Engineer: The target is 2-amino-4-hydroxy-6-hydroxymethyldihydropteridine pyrophosphokinase from Bacteroidales: MAEVYVSLGTNLGDKDNNLRTAVRLMQERIGKVISLSSFYETVPWGFQSEHSFLNAAACIETRLSPEQLLLVTQQIERELGRTQKSSGNAYKDRLIDIDLLMYDNLQIHSDQLVLPHPLMTERRFVLEPLAEIAPETIHPVTGKTIRELLELL

The starting design is a 91-residue minibinder: SDLGYARFMLREMGKDLRRFGGVDREGSVKQNKRAAAIALRAIIEVASDPEDRAKLEALLRELEKPDLTPEEVYRIMERIYEASDEALARE

Predicted complex (target, then binder):
Amino acid sequence: MAEVYVSLGTNLGDKDNNLRTAVRLMQERIGKVISLSSFYETVPWGFQSEHSFLNAAACIETRLSPEQLLLVTQQIERELGRTQKSSGNAYKDRLIDIDLLMYDNLQIHSDQLVLPHPLMTERRFVLEPLAEIAPETIHPVTGKTIRELLELL
Amino acid sequence: SDLGYARFMLREMGKDLRRFGGVDREGSVKQNKRAAAIALRAIIEVASDPEDRAKLEALLRELEKPDLTPEEVYRIMERIYEASDEALARE
């Protein structure tokens, strides 16, 4: 069994339901959800609350390999992703983002998967929820705890 | 491969663009500039067309200017995304 950490994000539709549905599907298809953070809302400057993001972090116990885990999370994103019209931006809006952050203490650098996630150390919307559920977990590349990484932002 | 990593980083930049939206909260402009610069450098490393490289390098210099507003950072990031998508399509 491996301990994996994921980041969840949504900015469209029923945001709370989107996150809860993603968590349910991950528990059904990936493994037991050991912990789930609070949902953190961020409202962009000048936007109404309907344009805000909700972000969360989860710890999942899984028998899936990192590559199998990636395939399942991508399938969940696709299943949830077809409920909103395109906004006309140069890039397509998504209903849900599921990002793999860490898989035990493995370091992976392949064409499709980089673990630990290479940008997690730069992202408050990742580190804040993650520090709620795993403040003492060691980031295997930096050797710092998640709490320390958040403090360095 | 370096190309696979660059494509991964472009996707991550797209996520950051959706998330950022020109918002300035303590540290968010700095965080987004740093993440975008990391991604852009990875993309520059694989861009073989000299015109693509010159354009991307110019955008990196724009991104790293001091005293940019959140909206200016957002617009530079949009231009980086578009130019990077075009550059990686040639690879």

How does it sit?

Analyst: All structures and outcomes here are model predictions, with nothing measured. The binder's first helix lays Tyr5, Phe8 and Met9 against the target's Val114, His117, Pro118 and Leu119. Binder Glu12 and Asp16 form salt bridges with target Arg123, while binder Lys15 and Arg18 pair with target Asp99 and Asp97, respectively. In the following loop, binder Arg19 rests against target Phe53 and Phe125. From the second helix, binder Arg34 pairs with target Glu122.

Engineer: Each round is compared with the parent sequence, the best binder so far. What does p.Gly21Ser/p.Gly22Leu do?

Analyst: Predicted affinity rises, and this becomes the parent sequence. Neither loop glycine has a steady contact, whereas Ser21 brushes target Pro44 and Trp45, and Leu22 grazes target Trp45 and Gly46. With contacts so light, reduced loop flexibility may also contribute.

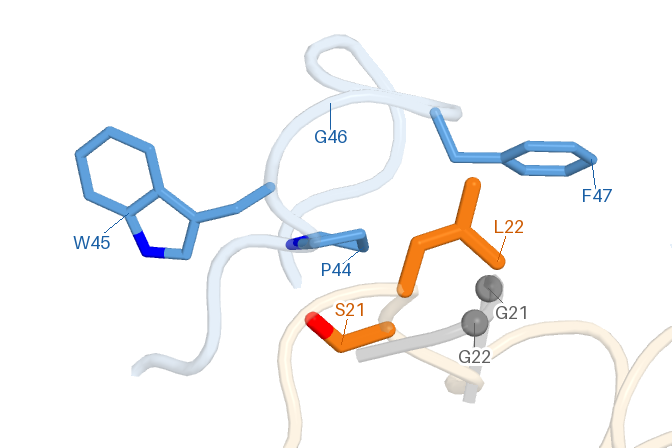
The p.Gly21Ser/p.Gly22Leu sites near target Pro44, Trp45 and Gly46, with the old binder laid onto the new pose, old side chains gray, new ones orange and target residues blue. Each close-up shows one of several predicted models, with close polar atoms joined by dashes; a bond that most other predictions lack is treated as absent in the text.

Engineer: What about p.Arg18Met/p.Arg19His?

Analyst: It ranks higher, and both mutations carry forward. Binder Met18 gives up the salt bridge to target Asp97 but escapes the like charge of target Arg94, and lies against target Phe53 and Tyr91. Binder His19 also loses a bridge to that aspartate, keeping its aromatic neighbours and adding a hydrogen bond to target Asn55. Neutral side chains plausibly suit this patch, though neither mutation is isolated.

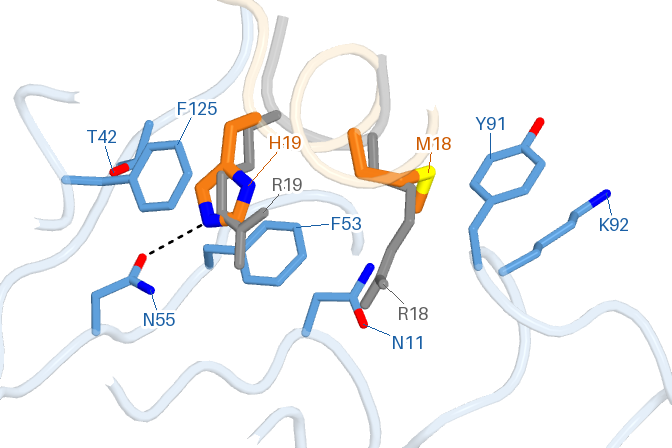
The p.Arg18Met/p.Arg19His sites with target Phe53, Asn55, Tyr91 and Phe125.

Engineer: And p.His19Tyr/p.Arg34Lys?

Analyst: That is expected to be a weaker binder. Binder Tyr19 still touches target Asn55 but no longer hydrogen-bonds to it, while Lys34 preserves the salt bridge to target Glu122. The larger ring may fit less well.

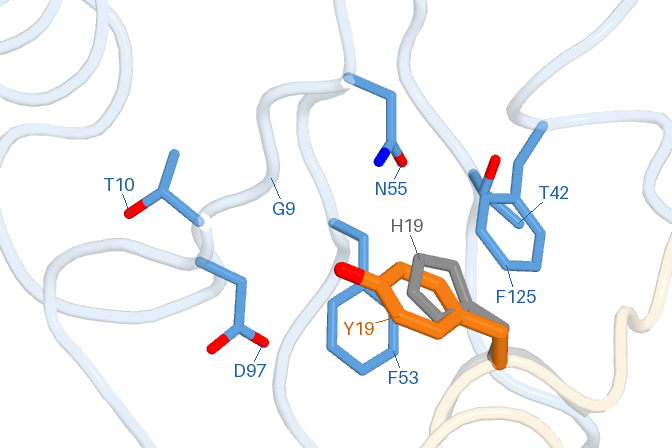
The p.His19Tyr site with target Phe53, Asn55 and Phe125.

Engineer: How does p.Asp2Leu/p.Arg11Tyr fare?

Analyst: It ranks lower. In the binder's first helix, Leu2 loses a faint contact with target Asp111, and Tyr11 replaces a like-charge encounter with target Arg94 with a hydrogen bond. That looks favorable, so the contacts don't explain the decline.

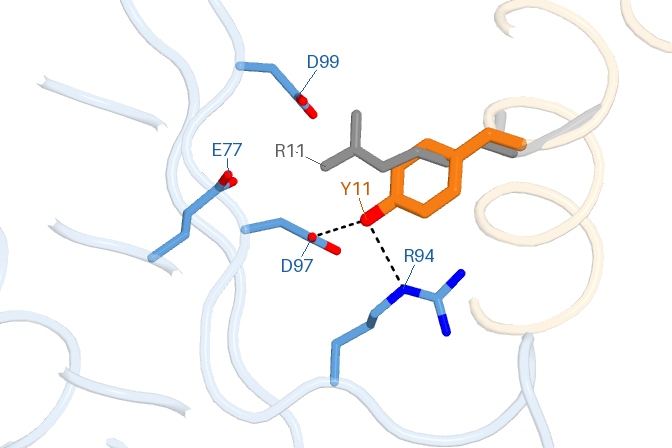
The p.Arg11Tyr site near target Arg94.

Engineer: Next is p.Gly14Ile/p.His19Arg/p.Glu26Ala/p.Gln31Ser.

Analyst: The set is predicted to be tolerated, ranking about level, so the parent sequence stays. Binder Arg19 keeps the hydrogen bond to target Asn55 and adds a bridge to target Asp97. Binder Ile14 only grazes the target, Ala26 loses a faint contact, and Ser31 eases away from target Leu153. Gains and losses may cancel.

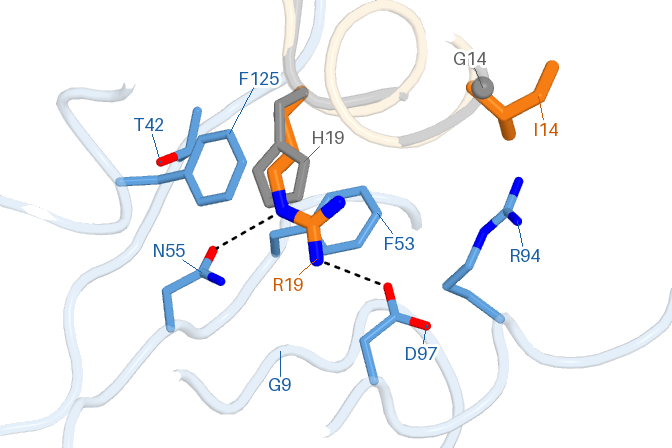
The p.Gly14Ile/p.His19Arg sites with target Asn55, Arg94 and Asp97.

Engineer: What happens with p.Glu12Tyr/p.Leu22Asn?

Analyst: Predicted affinity falls sharply. Binder Glu12 hydrogen-bonds to target His117 and holds target Arg123 through both a salt bridge and a backbone hydrogen bond. Tyrosine loses these bonds, which probably outweighs its new one to target Asp99 and binder Asn22's backbone bond to target Val43.

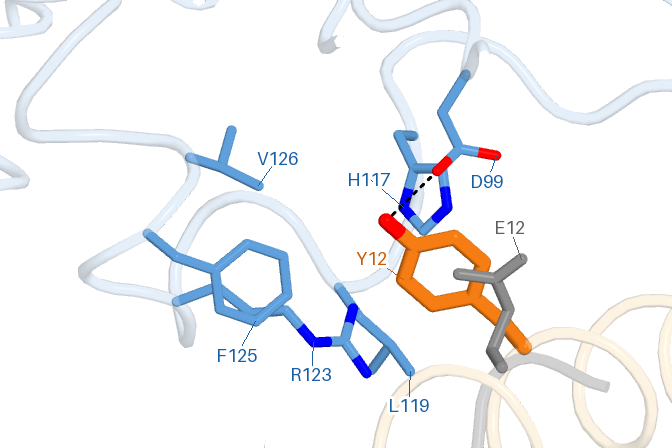
The p.Glu12Tyr site with target Asp99, His117 and Arg123.

Engineer: And p.Tyr5Ile/p.Ala35Leu?

Analyst: This pair ranks lower. Binder Tyr5 lies against target His109 and Val114, whereas isoleucine scarcely reaches the histidine. On the second helix, binder Leu35 makes fuller contact with target Leu119, Glu122 and Arg123. Either the lost ring outweighs that, or the added bulk is itself unhelpful.

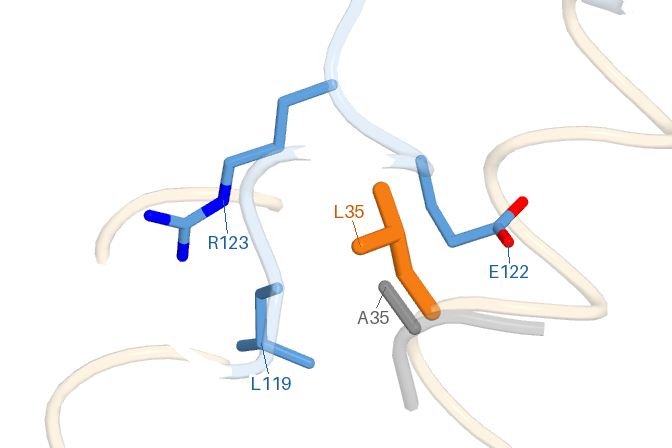
The p.Ala35Leu site with target Leu119, Glu122 and Arg123.

Engineer: What does p.Tyr5Phe/p.Asp16Pro do?

Analyst: It is predicted to be severely damaging. Binder Pro16 loses the salt bridge to target Arg123, and Phe5 keeps target Val114 but loses His109. The pose shifts, separating binder Phe8 from target His117 and binder Met18 from target Phe53. Proline lacks a backbone amide hydrogen, so it may also distort the helix.

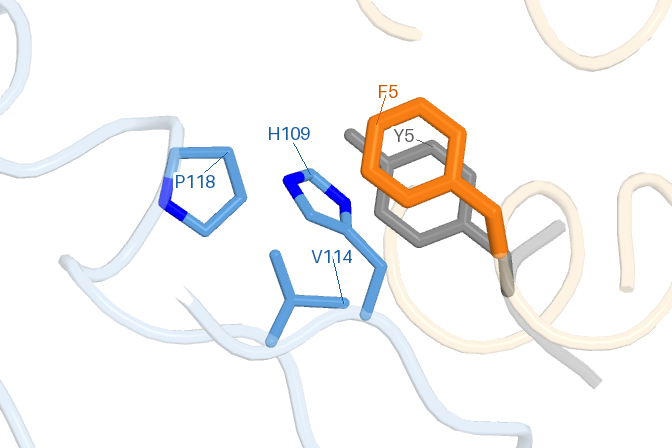
The p.Tyr5Phe site with target His109, Val114 and Pro118.

Engineer: How about p.Phe8Ala/p.Leu22Trp/p.Glu26Tyr/p.Ile38Met?

Analyst: That is expected to be a much weaker binder. Alanine cannot reach target His117 and Pro118, which binder Phe8 covers. The other mutated residues keep their partners, making the missing ring the likeliest cause, though it isn't tested alone.

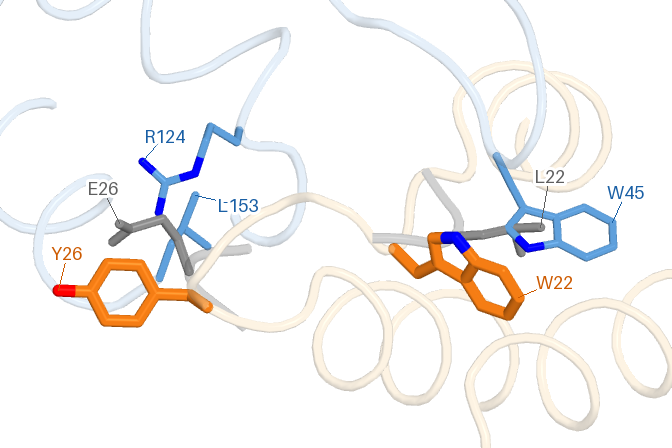
The p.Leu22Trp/p.Glu26Tyr sites with target Trp45 and Arg124.

Engineer: And p.Glu12Ser/p.Asp16Arg?

Analyst: Predicted affinity falls steeply. Binder Ser12 retains a hydrogen bond to target His117 and Arg16 meets target Phe125, but both salt bridges to target Arg123 vanish. The binder shifts, losing Met18's aromatic contacts and His19's hydrogen bond. The acidic pair seems to anchor the helix.

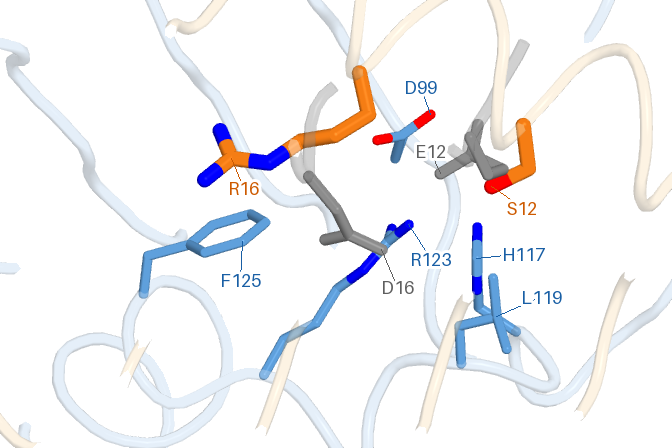
The p.Glu12Ser/p.Asp16Arg sites with target His117, Arg123 and Phe125.

Engineer: What of p.Tyr5Ala/p.Asp16Glu/p.Glu26Ser/p.Tyr81Leu?

Analyst: It ranks far lower, although binder Glu16 still pairs with target Arg123 and Leu81 still meets target Tyr91. Binder Ala5 loses target Val114, Ser26 loses a faint contact, and Leu22 leaves target Trp45. Reduced nonpolar contact may contribute, but no single mutation can be blamed.

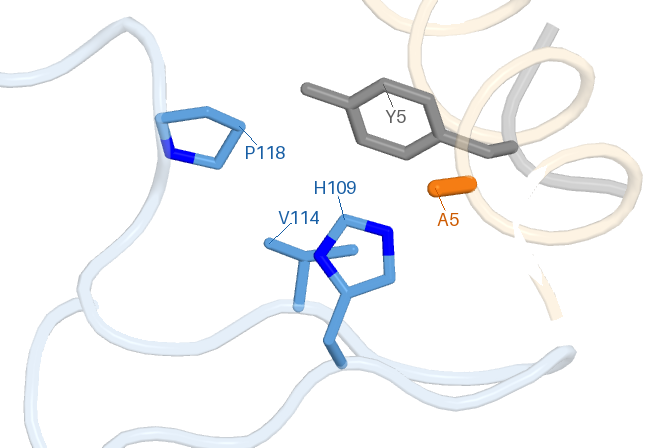
The p.Tyr5Ala site with target His109 and Val114.

Engineer: How does p.Ser1Asp/p.Tyr81Phe do?

Analyst: The pair is predicted to be highly damaging. Binder Asp1 keeps the backbone hydrogen bond to target Asp111 but puts a negative charge beside it. On the fourth helix, binder Phe81 retains contact with target Tyr91. Repulsion is plausible, though the contacts hardly explain so large a drop.

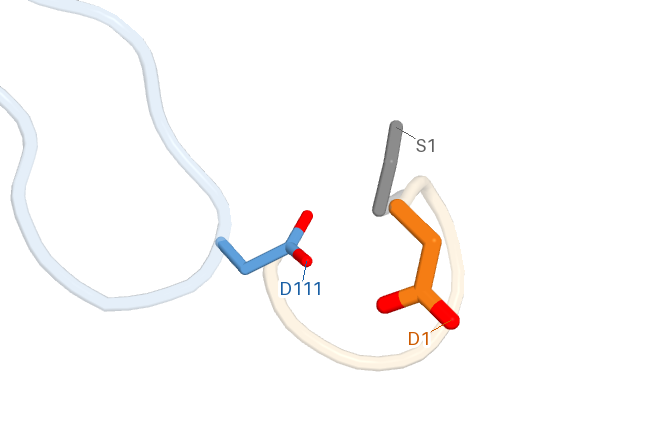
The p.Ser1Asp site beside target Asp111.

Engineer: Next is p.His19Asn/p.Val29Leu/p.Gln31Ala/p.Asp49Asn.

Analyst: This is expected to be a stronger binder and becomes the parent sequence. Binder Asn19 keeps histidine's partners and adds a hydrogen bond to target Thr42, as suits an amide that can both donate and accept. Binder Leu29 reaches target Trp45, which valine does not. Nearby, binder Phe20 gains a backbone bond to target Val43, and Leu22 moves from target Trp45 to Glu41. Binder Ala31 touches only lightly and Asn49 has no steady contact, so the gain probably arises around the loop.

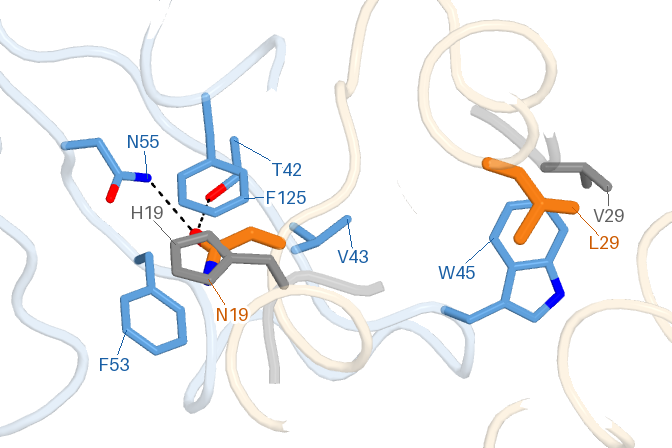
The p.His19Asn/p.Val29Leu sites with target Thr42, Trp45 and Asn55.

Engineer: And p.Lys15Ile/p.Pro70Trp?

Analyst: Predicted affinity falls a long way. Binder Ile15 trades the salt bridge to target Asp99 for contact with target Phe125, and Trp70 merely skims target Trp45, where proline sits snugly. The binder loop also loses its bonds to target Thr42 and Val43. Removing a positive charge beside target aspartates is probably costly.

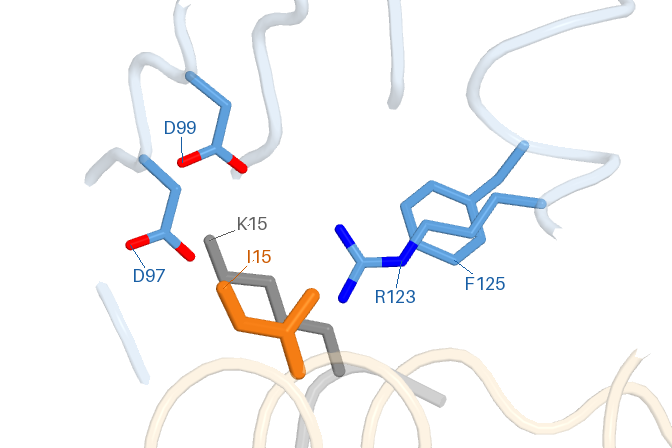
The p.Lys15Ile site with target Asp97, Asp99 and Phe125.

Engineer: What about p.Phe20Tyr/p.Leu22Gln?

Analyst: It ranks lower. Binder residue 20 switches its backbone bond from target Val43 to Trp45, and Gln22 leaves target Glu41 and Val43 for that same tryptophan. Binder Asn19 loses target Thr42, and Leu29 loses target Trp45, suggesting a less favorable loop arrangement.

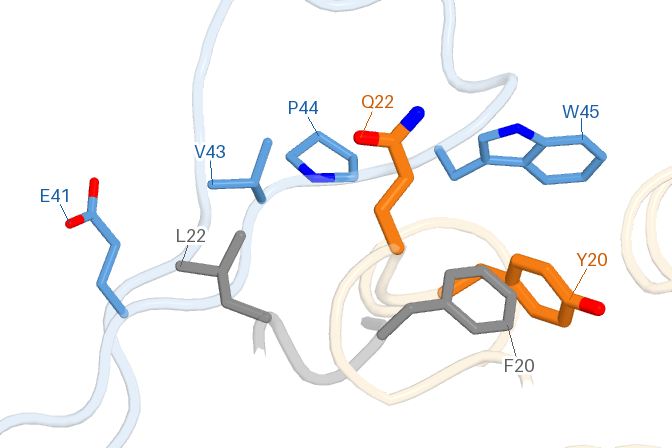
The p.Phe20Tyr/p.Leu22Gln sites with target Glu41, Val43 and Trp45.

Engineer: How does p.Lys15Arg/p.Leu17Gln/p.Ser21Ala/p.Arg25Tyr fare?

Analyst: A far weaker binder is expected. Binder Arg15 adds salt bridges to target Glu77 and Asp97 but approaches the positive target Arg94. Binder Tyr25 loses arginine's hydrogen bond and packing with target Trp45, Gln17 loses a light touch there, and Ala21 stays peripheral. The pose shifts, breaking binder Asn19's bond to target Thr42. Extra salt bridges apparently cannot compensate.

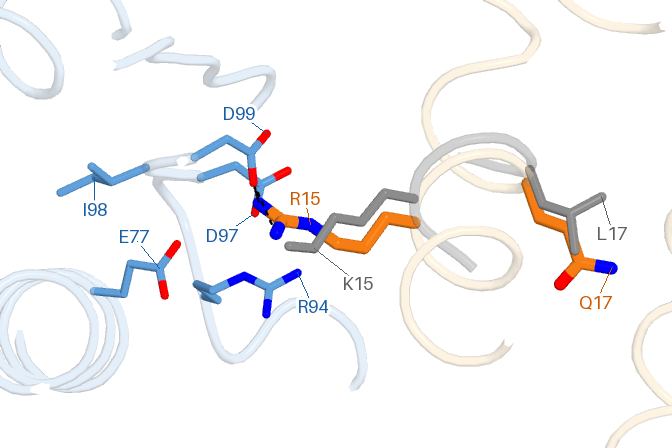
The p.Lys15Arg/p.Leu17Gln sites with target Glu77, Arg94, Asp97 and Asp99, the old binder laid onto the new pose.

Engineer: And p.Leu22Gln/p.Pro70Trp?

Analyst: Predicted affinity falls. Binder Trp70 keeps contact with target Trp45, but Gln22 again leaves target Glu41 and Val43, and binder Phe20's backbone bond moves to target Trp45. Both rounds containing Gln22 show this rearrangement, suggesting that leucine helps seat the loop.

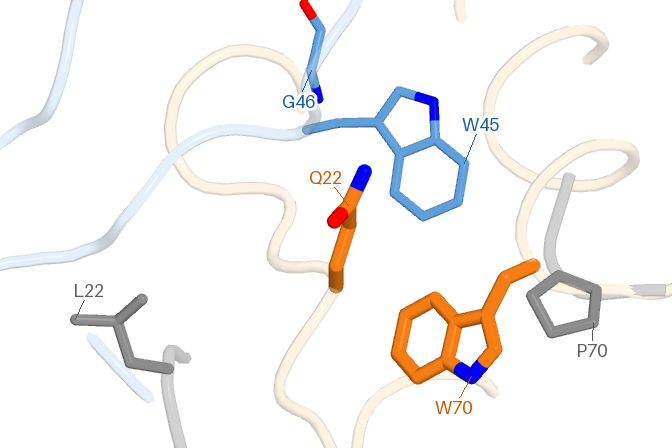
The p.Leu22Gln/p.Pro70Trp sites with target Trp45 and Gly46, the old binder laid onto the new pose.

Engineer: Which design comes out best overall?

Analyst: The one carrying p.Arg18Met/p.Arg19Asn/p.Gly21Ser/p.Gly22Leu/p.Val29Leu/p.Gln31Ala/p.Asp49Asn ranks far higher than the start, with a confidently predicted interface: SDLGYARFMLREMGKDLMNFSLVDREGSLKANKRAAAIALRAIIEVASNPEDRAKLEALLRELEKPDLTPEEVYRIMERIYEASDEALARE

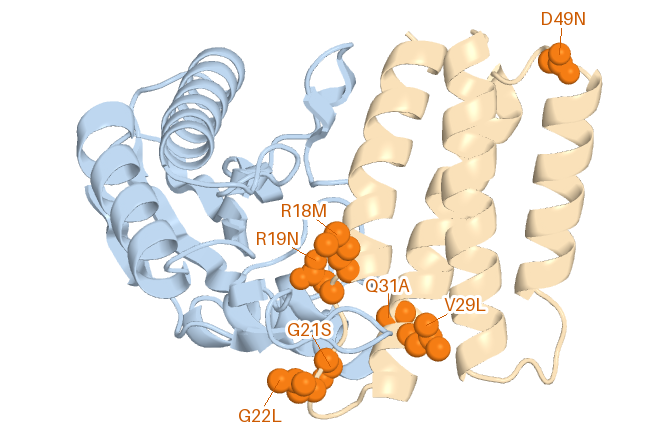
The whole final complex, with the target pale blue, the binder pale orange and side chains differing from the start as orange spheres.

Engineer: So what does this target want from a binder?

Analyst: Because the mutations come in groups, individual preferences are inferences. Along the binder's first helix, the predictions favor aromatic rings at 5 and 8 against target Val114, His117 and Pro118, acidic Glu12 and Asp16 facing target Arg123, and Lys15 facing target Asp99.

Further along, they favor nonpolar Met18 against target Phe53 and a compact hydrogen-bonding residue at 19, with asparagine reaching both target Thr42 and Asn55. Binder Phe20 and Leu22 seat the loop along target Val43, while binder Arg25, Leu29 and Pro70 gather around target Trp45.

They disfavor designs that strip the first helix of those rings or charges, put proline at 16, place an acid beside target Asp111, or introduce tyrosine at 19 or glutamine at 22. New contacts elsewhere do not appear to repay the loss of these anchors.